# Fitting a nanobody to a helical patch of an ABM domain

How can a binder cover a hydrophobic surface while also satisfying the charged groups along it? That was the problem posed by this ABM domain-containing protein from Chloroflexota. The site was mostly helical, with aliphatic and aromatic side chains lying beside glutamates and an arginine. Every structure and effect reported here was computed, and none was measured.

Target sequence: MPIYKTARFQVREDAIEIAKVAIETFVATVKAKEPKTLYYTSWQERDGPSRFLHHFAFEDEVAEQFHRETEWVQEFVSILYPTLVSDGVEFIDYIAVATTQR

Starting nanobody: EVQLQASGGGFVQPGGSLRLSCAASGSTSLPSVVGWFRQAPGKEREFVSAIFKLLIGGSYYADSVKGRFTISRDNSKNTVYLQMNSLRAEDTATYYCAPIAAKYNPDNPDYWGQGTQVTVSS

Predicted starting complex, target first:
Amino acid sequence: MPIYKTARFQVREDAIEIAKVAIETFVATVKAKEPKTLYYTSWQERDGPSRFLHHFAFEDEVAEQFHRETEWVQEFVSILYPTLVSDGVEFIDYIAVATTQR
Amino acid sequence: EVQLQASGGGFVQPGGSLRLSCAASGSTSLPSVVGWFRQAPGKEREFVSAIFKLLIGGSYYADSVKGRFTISRDNSKNTVYLQMNSLRAEDTATYYCAPIAAKYNPDNPDYWGQGTQVTVSS
């Protein structure tokens, strides 16, 4: 059963660009090294450029556990978390209802 | 406590090149994300570049140095480098390397070593 999640966070104004570079390189790493992460998408708010939403999915709970334990996730966290203006990242799990994607 | 040691500074004419090195003190390993910083006399320390250990394509540059400076990492030598090309007078500064956390906690003296002086003079 696929696991669908979002991560929402806000970075410091002076950290937007380094956060975007970290995100871009992180997503490239997930794409290359995590075949059981079904997708990982990052959106930046248009009118609030310090705020981000990540939407991602895992094949199953084993894939999710693998993702959380990788060294590159730990590296991404070490770059991102010092940039946050809030108490961290808001994670929410979802049940799929419908999509136009296949 | 991680204090990193920058070296390789010197005098160079405008348009010249230098390569700086960054190593951890003693037997400690480099942090996962290493940043280069610089401080000209009478100015605040500013961020120059950062390099990630594991994230693919993971380097980042301040706009003032893009296209002229290249950061690289040799994990087998536990060393980060800053190749500085097309140097200008405004690049004159003391250069430091530090963990990326120093960007957000710059007043913690434990992050900063003595640095290495780069002087670009016509």
């Amino acid at each position: 059963m696929p696991i669908y999640k979002t991560a929402r966070f806000q970075v410091r104004e002076d950290a937007i660009e380094i956060a975007k570079v970290a995100i871009e390189t992180f997503v490239a790493t997930v794409k290359a090294k995590e075949p059981k992460t079904l997708y990982y998408t990052s959106w930046q708010e248009r009118d609030g450029p310090s705020r981000f939403l990540h939407h991602f999915a895992f094949e199953d709970e084993v894939a999710e556990q693998f993702h959380r334990e990788t060294e590159w996730v730990q590296e991404f966290v070490s770059i991102l978390y010092p940039t946050l203006v809030s108490d961290g990242v808001e994670f929410i799990d979802y049940i799929a209802v419908a999509t136009t994607q296949r | 406590e991680v204090q990193l040691q920058a070296s390789g500074g010197g005098f160079v004419q405008p348009g010249g090149s230098l390569r700086l090195s960054c190593a951890a003190s003693g037997s400690t390993s480099l942090p996962s994300v290493v940043g280069w910083f610089r401080q000209a006399p009478g100015k605040e320390r500013e961020f120059v570049s950062a390099i990630f250990k594991l994230l693919i394509g993971g380097s980042y540059y301040a706009d003032s140095v893009k296209g002229r400076f290249t950061i690289s990492r040799d994990n087998s030598k536990n060393t980060v480098y800053l190749q500085m090309n097309s140097l200008r007078a405004e690049d004159t500064a003391t250069y430091y390397c530090a963990p990326i956390a120093a960007k957000y906690n710059p007043d913690n003296p434990d992050y900063w070593g003595q640095g290495t002086q780069v002087t670009v003079s016509s």

Residues were numbered sequentially along each chain, without an antibody numbering scheme. In the starting model, the nanobody's CDR2 lay against target residues including Thr25, Phe26, Trp72 and Glu75, while CDR3 reached Ile18 and Pro82. Every swap was made in the nanobody, and each mutant was compared with the best design up to that point, the working design.

## I56S and Y104R

Engineered into the starting nanobody, I56S and Y104R greatly loosened predicted binding. Ile56 in CDR2 had packed against the target's Thr29 and hydrogen-bonded to it through the backbone. Tyr104 in CDR3 had covered target Arg12, Ala15, Pro82 and Thr83. The mutant could not be placed reliably. Lost nonpolar surface or a positive charge near Arg12 could have been responsible.

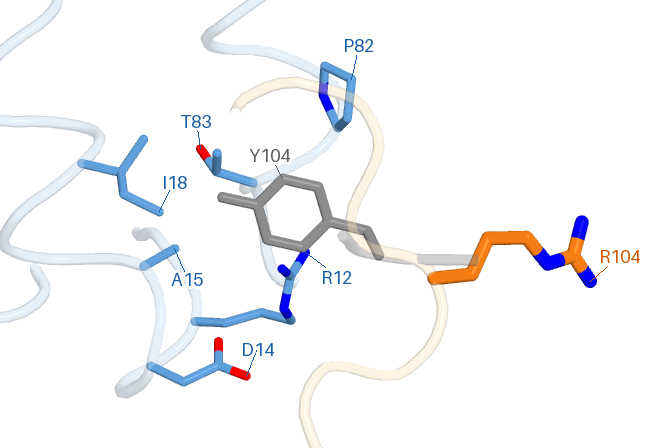
Y104R is shown near target Arg12, Ala15, Pro82 and Thr83, with the old side chain gray, the new one orange and target residues blue. Here and below, any dashes link polar atoms that lie close in one sampled model; only those that persist from model to model count as bonds in the text.

## L55V and G57D

The L55V/G57D mutant showed far poorer predicted binding. Leu55 in CDR2 had nestled among target Thr25, Phe26, Trp72, Glu75 and Phe76, whereas Gly57 only grazed Thr25. No dependable pose emerged. Valine's shorter reach may have left a gap, or aspartate may have strained the loop.

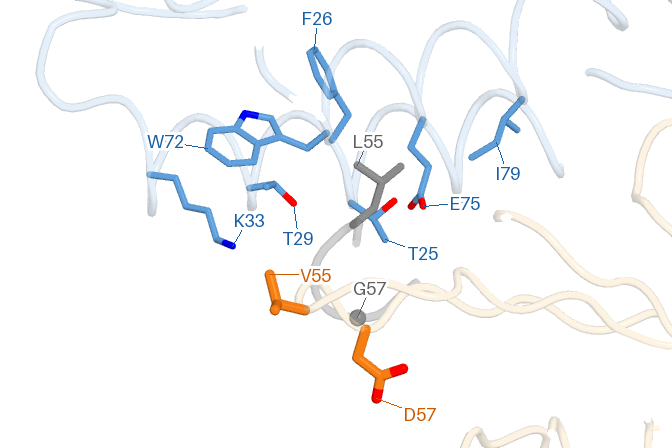
L55V and G57D are overlaid on the earlier pose, near target Thr25, Phe26, Trp72 and Glu75.

## K53G

The change was K53G, and the predicted hold on the target became tighter. This CDR2 position made a backbone hydrogen bond to target Glu75 both before and after, so the contacts did not explain the gain. Glycine tolerates backbone angles that other residues resist, and it may have let the loop settle more comfortably. K53G entered the working design.

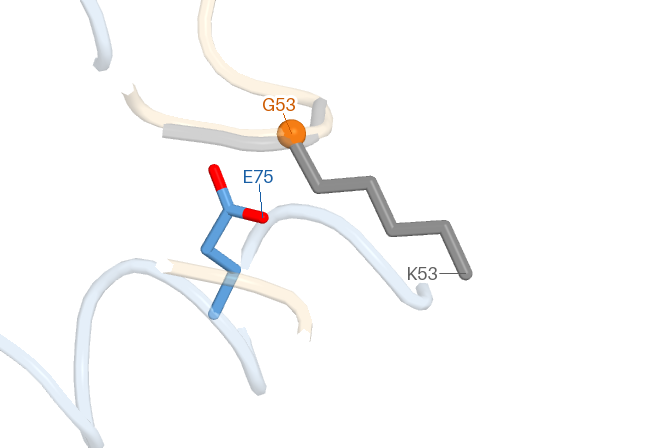
K53G is shown beside target Glu75.

## I56L and G57N

I56L with G57N was probably a much worse binder, according to the prediction. Ile56's contacts with target Thr29 and Gly57's light touch on Thr25 gave way to an uncertain pose. Leucine is as hydrophobic as isoleucine, which suggested that the branching at 56 or the backbone freedom at 57 mattered.

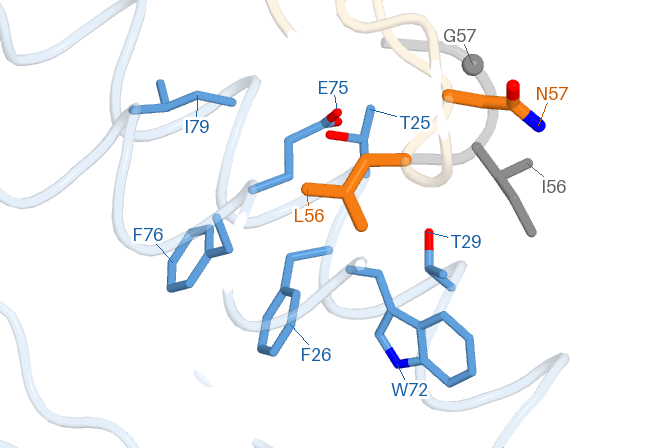
I56L and G57N are overlaid on the earlier pose, near target Thr25, Phe26 and Thr29.

## K103L and Y104W

When introduced into CDR3, K103L and Y104W improved predicted binding. Position 103 only brushed target Ile18, as either lysine or leucine. Tyr104 in the working design rested on target Arg12, Pro82 and Thr83, and tryptophan kept these while also reaching Ala15 and Ile18. Its larger ring plausibly covered more nonpolar surface, although neither swap was tested alone. Both were carried forward.

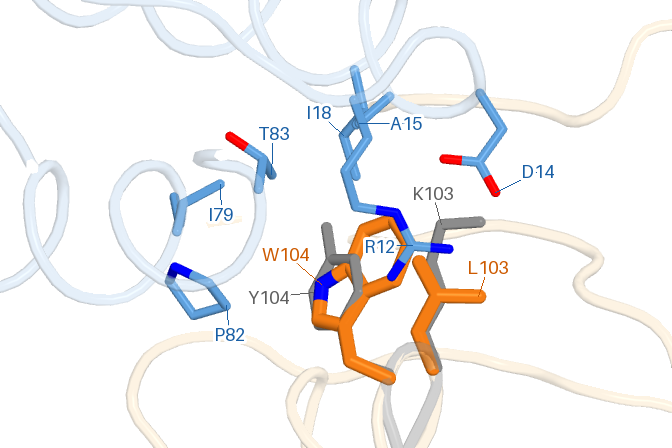
Y104W and K103L are shown near target Arg12, Ala15, Ile18, Pro82 and Thr83.

## A101G

Built into the working design, A101G left predicted binding about the same. Neither alanine nor glycine at this CDR3 position made a lasting contact with the target, so the methyl group seemed to matter little. Ala101 was retained.

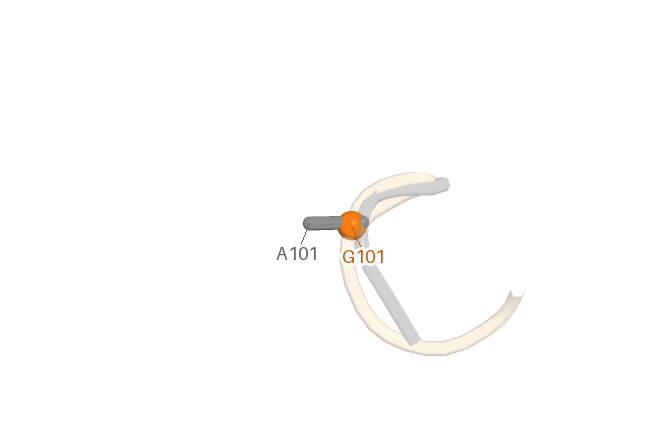
A101G is shown with no target residue close enough to draw.

## I56T and S59M

The I56T/S59M mutant showed much weaker predicted binding. Threonine at 56 lost both the packing and the backbone hydrogen bond with target Thr29, and merely skimmed Thr25. Position 59 in CDR2 stayed at the fringe of target Val21. The binder's Phe47 gained target Ile18, but Leu55 lost Trp72 and Trp104 lost Ala15. Threonine branches as isoleucine does but is smaller and polar, which may have unsettled the loop; methionine could also have contributed.

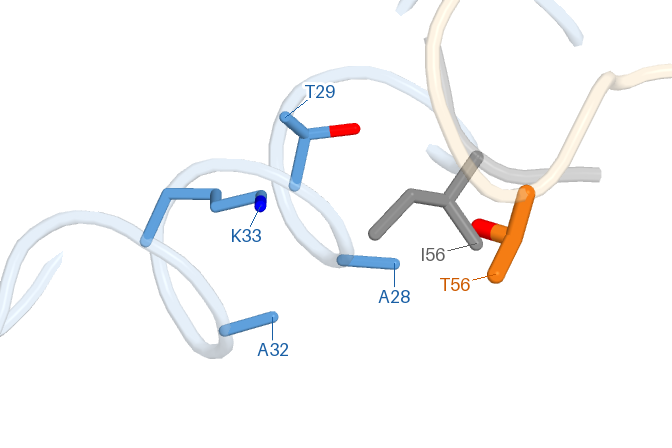
I56T is shown near target Ala28, Thr29, Ala32 and Lys33.

## L55Y

With L55Y alone, the predicted hold became far looser. Tyrosine kept target Trp72 and Glu75 and reached Glu71, but gave up Thr25, Phe26 and Phe76. The binder's Ile56 picked up target Phe26 and Trp72, and Phe52 picked up Ile18. Meanwhile the binder's Ser32, Val33 and Gly53 all lost contact with Glu75. The ring apparently did not fit where leucine had sat.

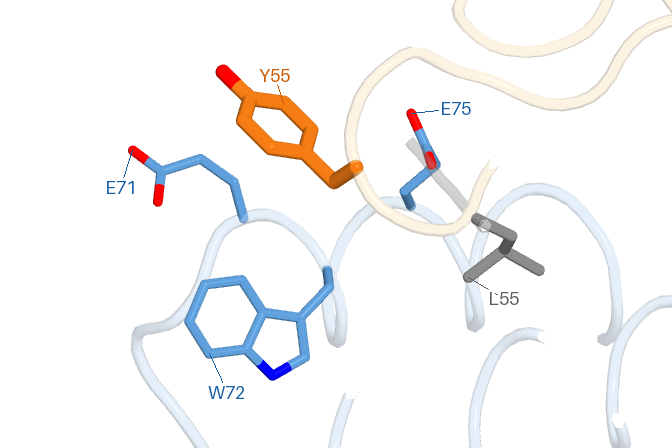
L55Y is shown near target Glu71, Trp72 and Glu75, with the old binder overlaid on the new pose.

## V33K and W104V

The prediction marked V33K with W104V as probably a far worse binder, with no trustworthy pose. Val33 in CDR1 had packed against target Glu75 and Ile79, and Trp104 had stretched across the patch from Arg12 to Thr83. Lysine might have paired with the glutamate, but it would have suited Ile79 poorly, and valine offered little of tryptophan's surface.

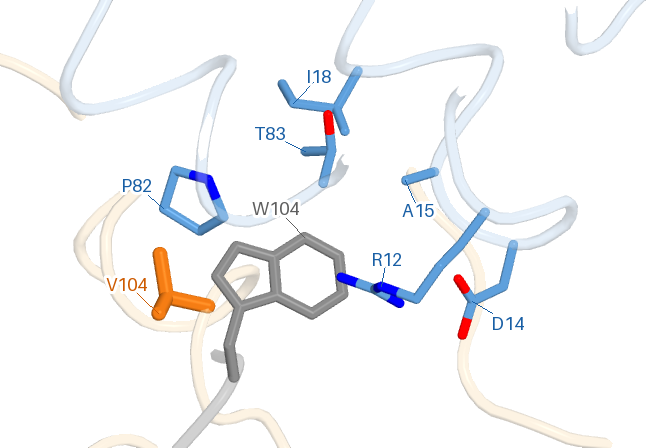
W104V is shown near target Arg12, Ala15, Ile18, Pro82 and Thr83.

## G53A and L54D

Introduced together into CDR2, G53A and L54D severely impaired predicted binding and left the pose unresolved. Both original residues had made backbone hydrogen bonds to target Glu75, and Leu54 had also packed against Glu71, Trp72 and Glu75. Aspartate would be expected to repel those glutamates, and alanine may have restricted the backbone.

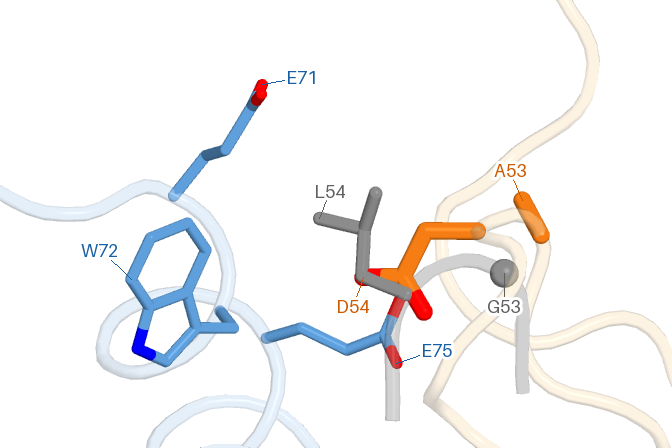
L54D and G53A are overlaid on the earlier pose, near target Glu71, Trp72 and Glu75.

## L55F

Placed in the working design, L55F sharply loosened predicted binding. Like tyrosine, phenylalanine sat against target Glu71, Trp72 and Glu75 and abandoned Thr25, Phe26 and Phe76. The binder's Ser32, Val33 and Gly53 again let go of Glu75. Because phenylalanine lacks a hydroxyl, the bulk and flatness of the ring were the likelier difficulty in both mutants.

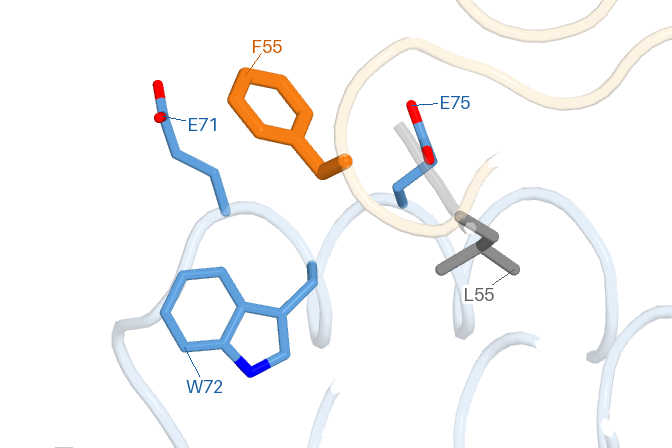
L55F is shown near target Glu71, Trp72 and Glu75, with the old binder overlaid on the new pose.

## F52I and S59R

The F52I/S59R mutant showed far poorer predicted binding. Isoleucine at 52 in CDR2 kept phenylalanine's contacts with target Val21, Ala22 and Ile79 and added Ile18, while Arg59 hardly met Val21. However, the pose shifted, and the binder's Ser32, Val33 and Gly53 came away from target Glu75. New packing elsewhere evidently did not compensate.

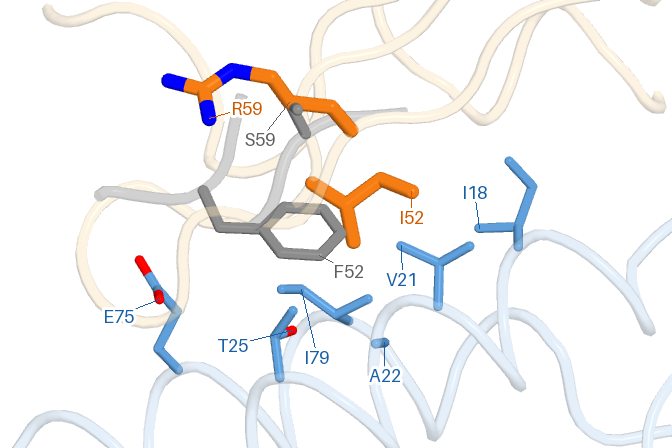
F52I and S59R are shown near target Ile18, Val21, Ala22 and Ile79.

## G53F and S59N

The swaps were G53F and S59N, and the predicted hold was much looser. Phe53 kept the backbone hydrogen bond to target Glu75, Asn59 remained marginal to Val21, and the binder's Ile100 gained packing against Ile18. These contacts did not account for the loss, although it fitted a preference for glycine at 53.

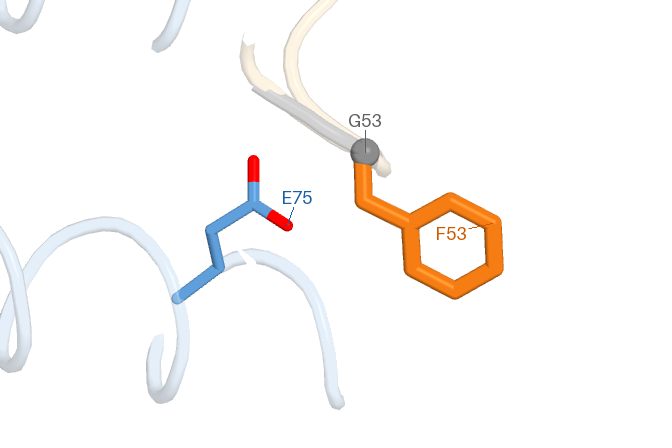
G53F is shown beside target Glu75.

## F52L and L103I

F52L with L103I was predicted to be a much worse binder. Leu52 kept target Val21 and Ala22 but lost Ile79, and Ile103 only brushed Asp14 and Ile18. The binder's Ser32 and Val33 lost target Glu75, and Leu54 lost Glu71, although Leu55 and Ile56 found new contacts. Both mutants lacking Phe52 thus had a disturbed Glu75 region, suggesting that the ring helped seat the binder.

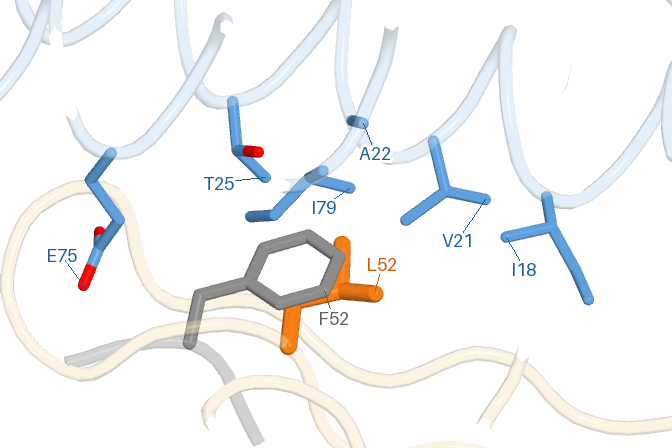
F52L is shown near target Val21, Ala22, Glu75 and Ile79.

## S59T and I100L

When introduced into the working design, S59T and I100L improved predicted binding. Thr59, like serine, only skirted target Val21. In CDR3, Ile100 had by then been in slight contact with target Ile18, whereas Leu100 packed against it, and the binder's Trp104 also reached Asp14. Leucine's shape may have suited this spot better, but threonine's share could not be separated. Both swaps were kept.

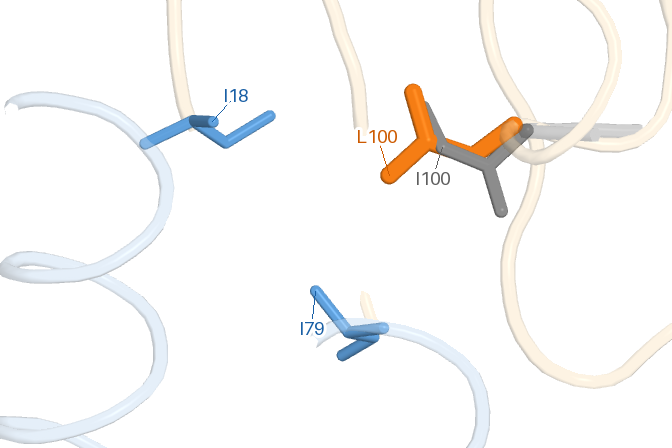
I100L is shown near target Ile18 and Ile79.

## L55A and L100N

Engineered into the working design, L55A and L100N greatly loosened predicted binding, and no credible pose was found. Alanine was probably too short to replace Leu55 among target Phe26, Trp72 and Phe76. Asparagine offered a polar amide where Leu100 had covered target Ile18. Either loss might have sufficed.

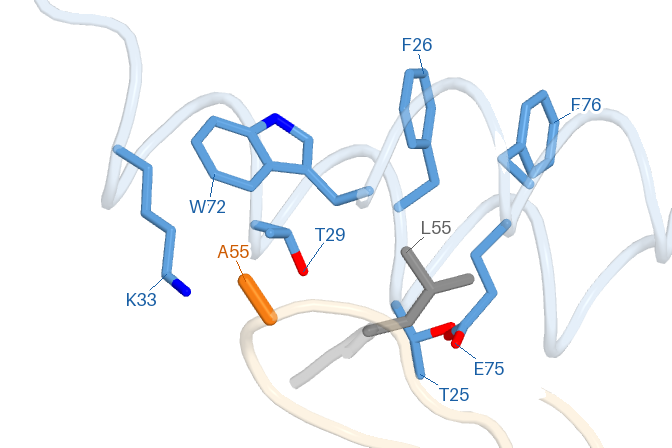
L55A is overlaid on the earlier pose, near target Thr25, Phe26, Trp72 and Phe76.

## The resulting design

The best design carried K53G, S59T, I100L, K103L and Y104W. It was predicted to bind far better than the starting nanobody, with a confidently modelled interface.

Final nanobody: EVQLQASGGGFVQPGGSLRLSCAASGSTSLPSVVGWFRQAPGKEREFVSAIFGLLIGGTYYADSVKGRFTISRDNSKNTVYLQMNSLRAEDTATYYCAPLAALWNPDNPDYWGQGTQVTVSS

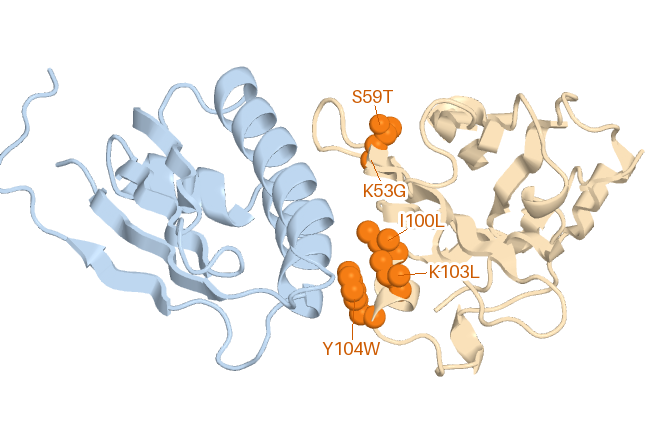
The whole complex is shown with the target pale blue, the binder pale orange and the side chains that differ from the start as orange spheres.

## What the predictions favored

The predictions favored a closely fitted hydrophobic CDR2. The binder's Leu55 sat among target Phe26, Trp72 and Phe76, where aromatic replacements fared badly on their own and smaller residues fared badly in pairs. Phe52 covered target Val21, Ala22 and Ile79, Leu54 lay against Glu71 and Trp72, and Ile56 met Thr29. Target Glu75 was held by hydrogen bonds from the binder's Ser32 and the backbone of residues 53 to 55, with glycine preferred at 53.

Around target Ile18, the favored binder offered leucine at 100, the untested framework residue Tyr60, and a large aromatic at 104 that also spanned Arg12 and Pro82. Thr59 and Leu103 were peripheral, and their separate value remained unknown.

The changes to avoid were rings at 55 and, on the weaker evidence of paired swaps, replacement of Phe52, Ile56 or Gly57, side chains at 53, and polar or charged residues at the packing positions. Extra contacts were a poor guide by themselves, since several mutants gained some while losing those with Glu75 and were predicted to bind far less well.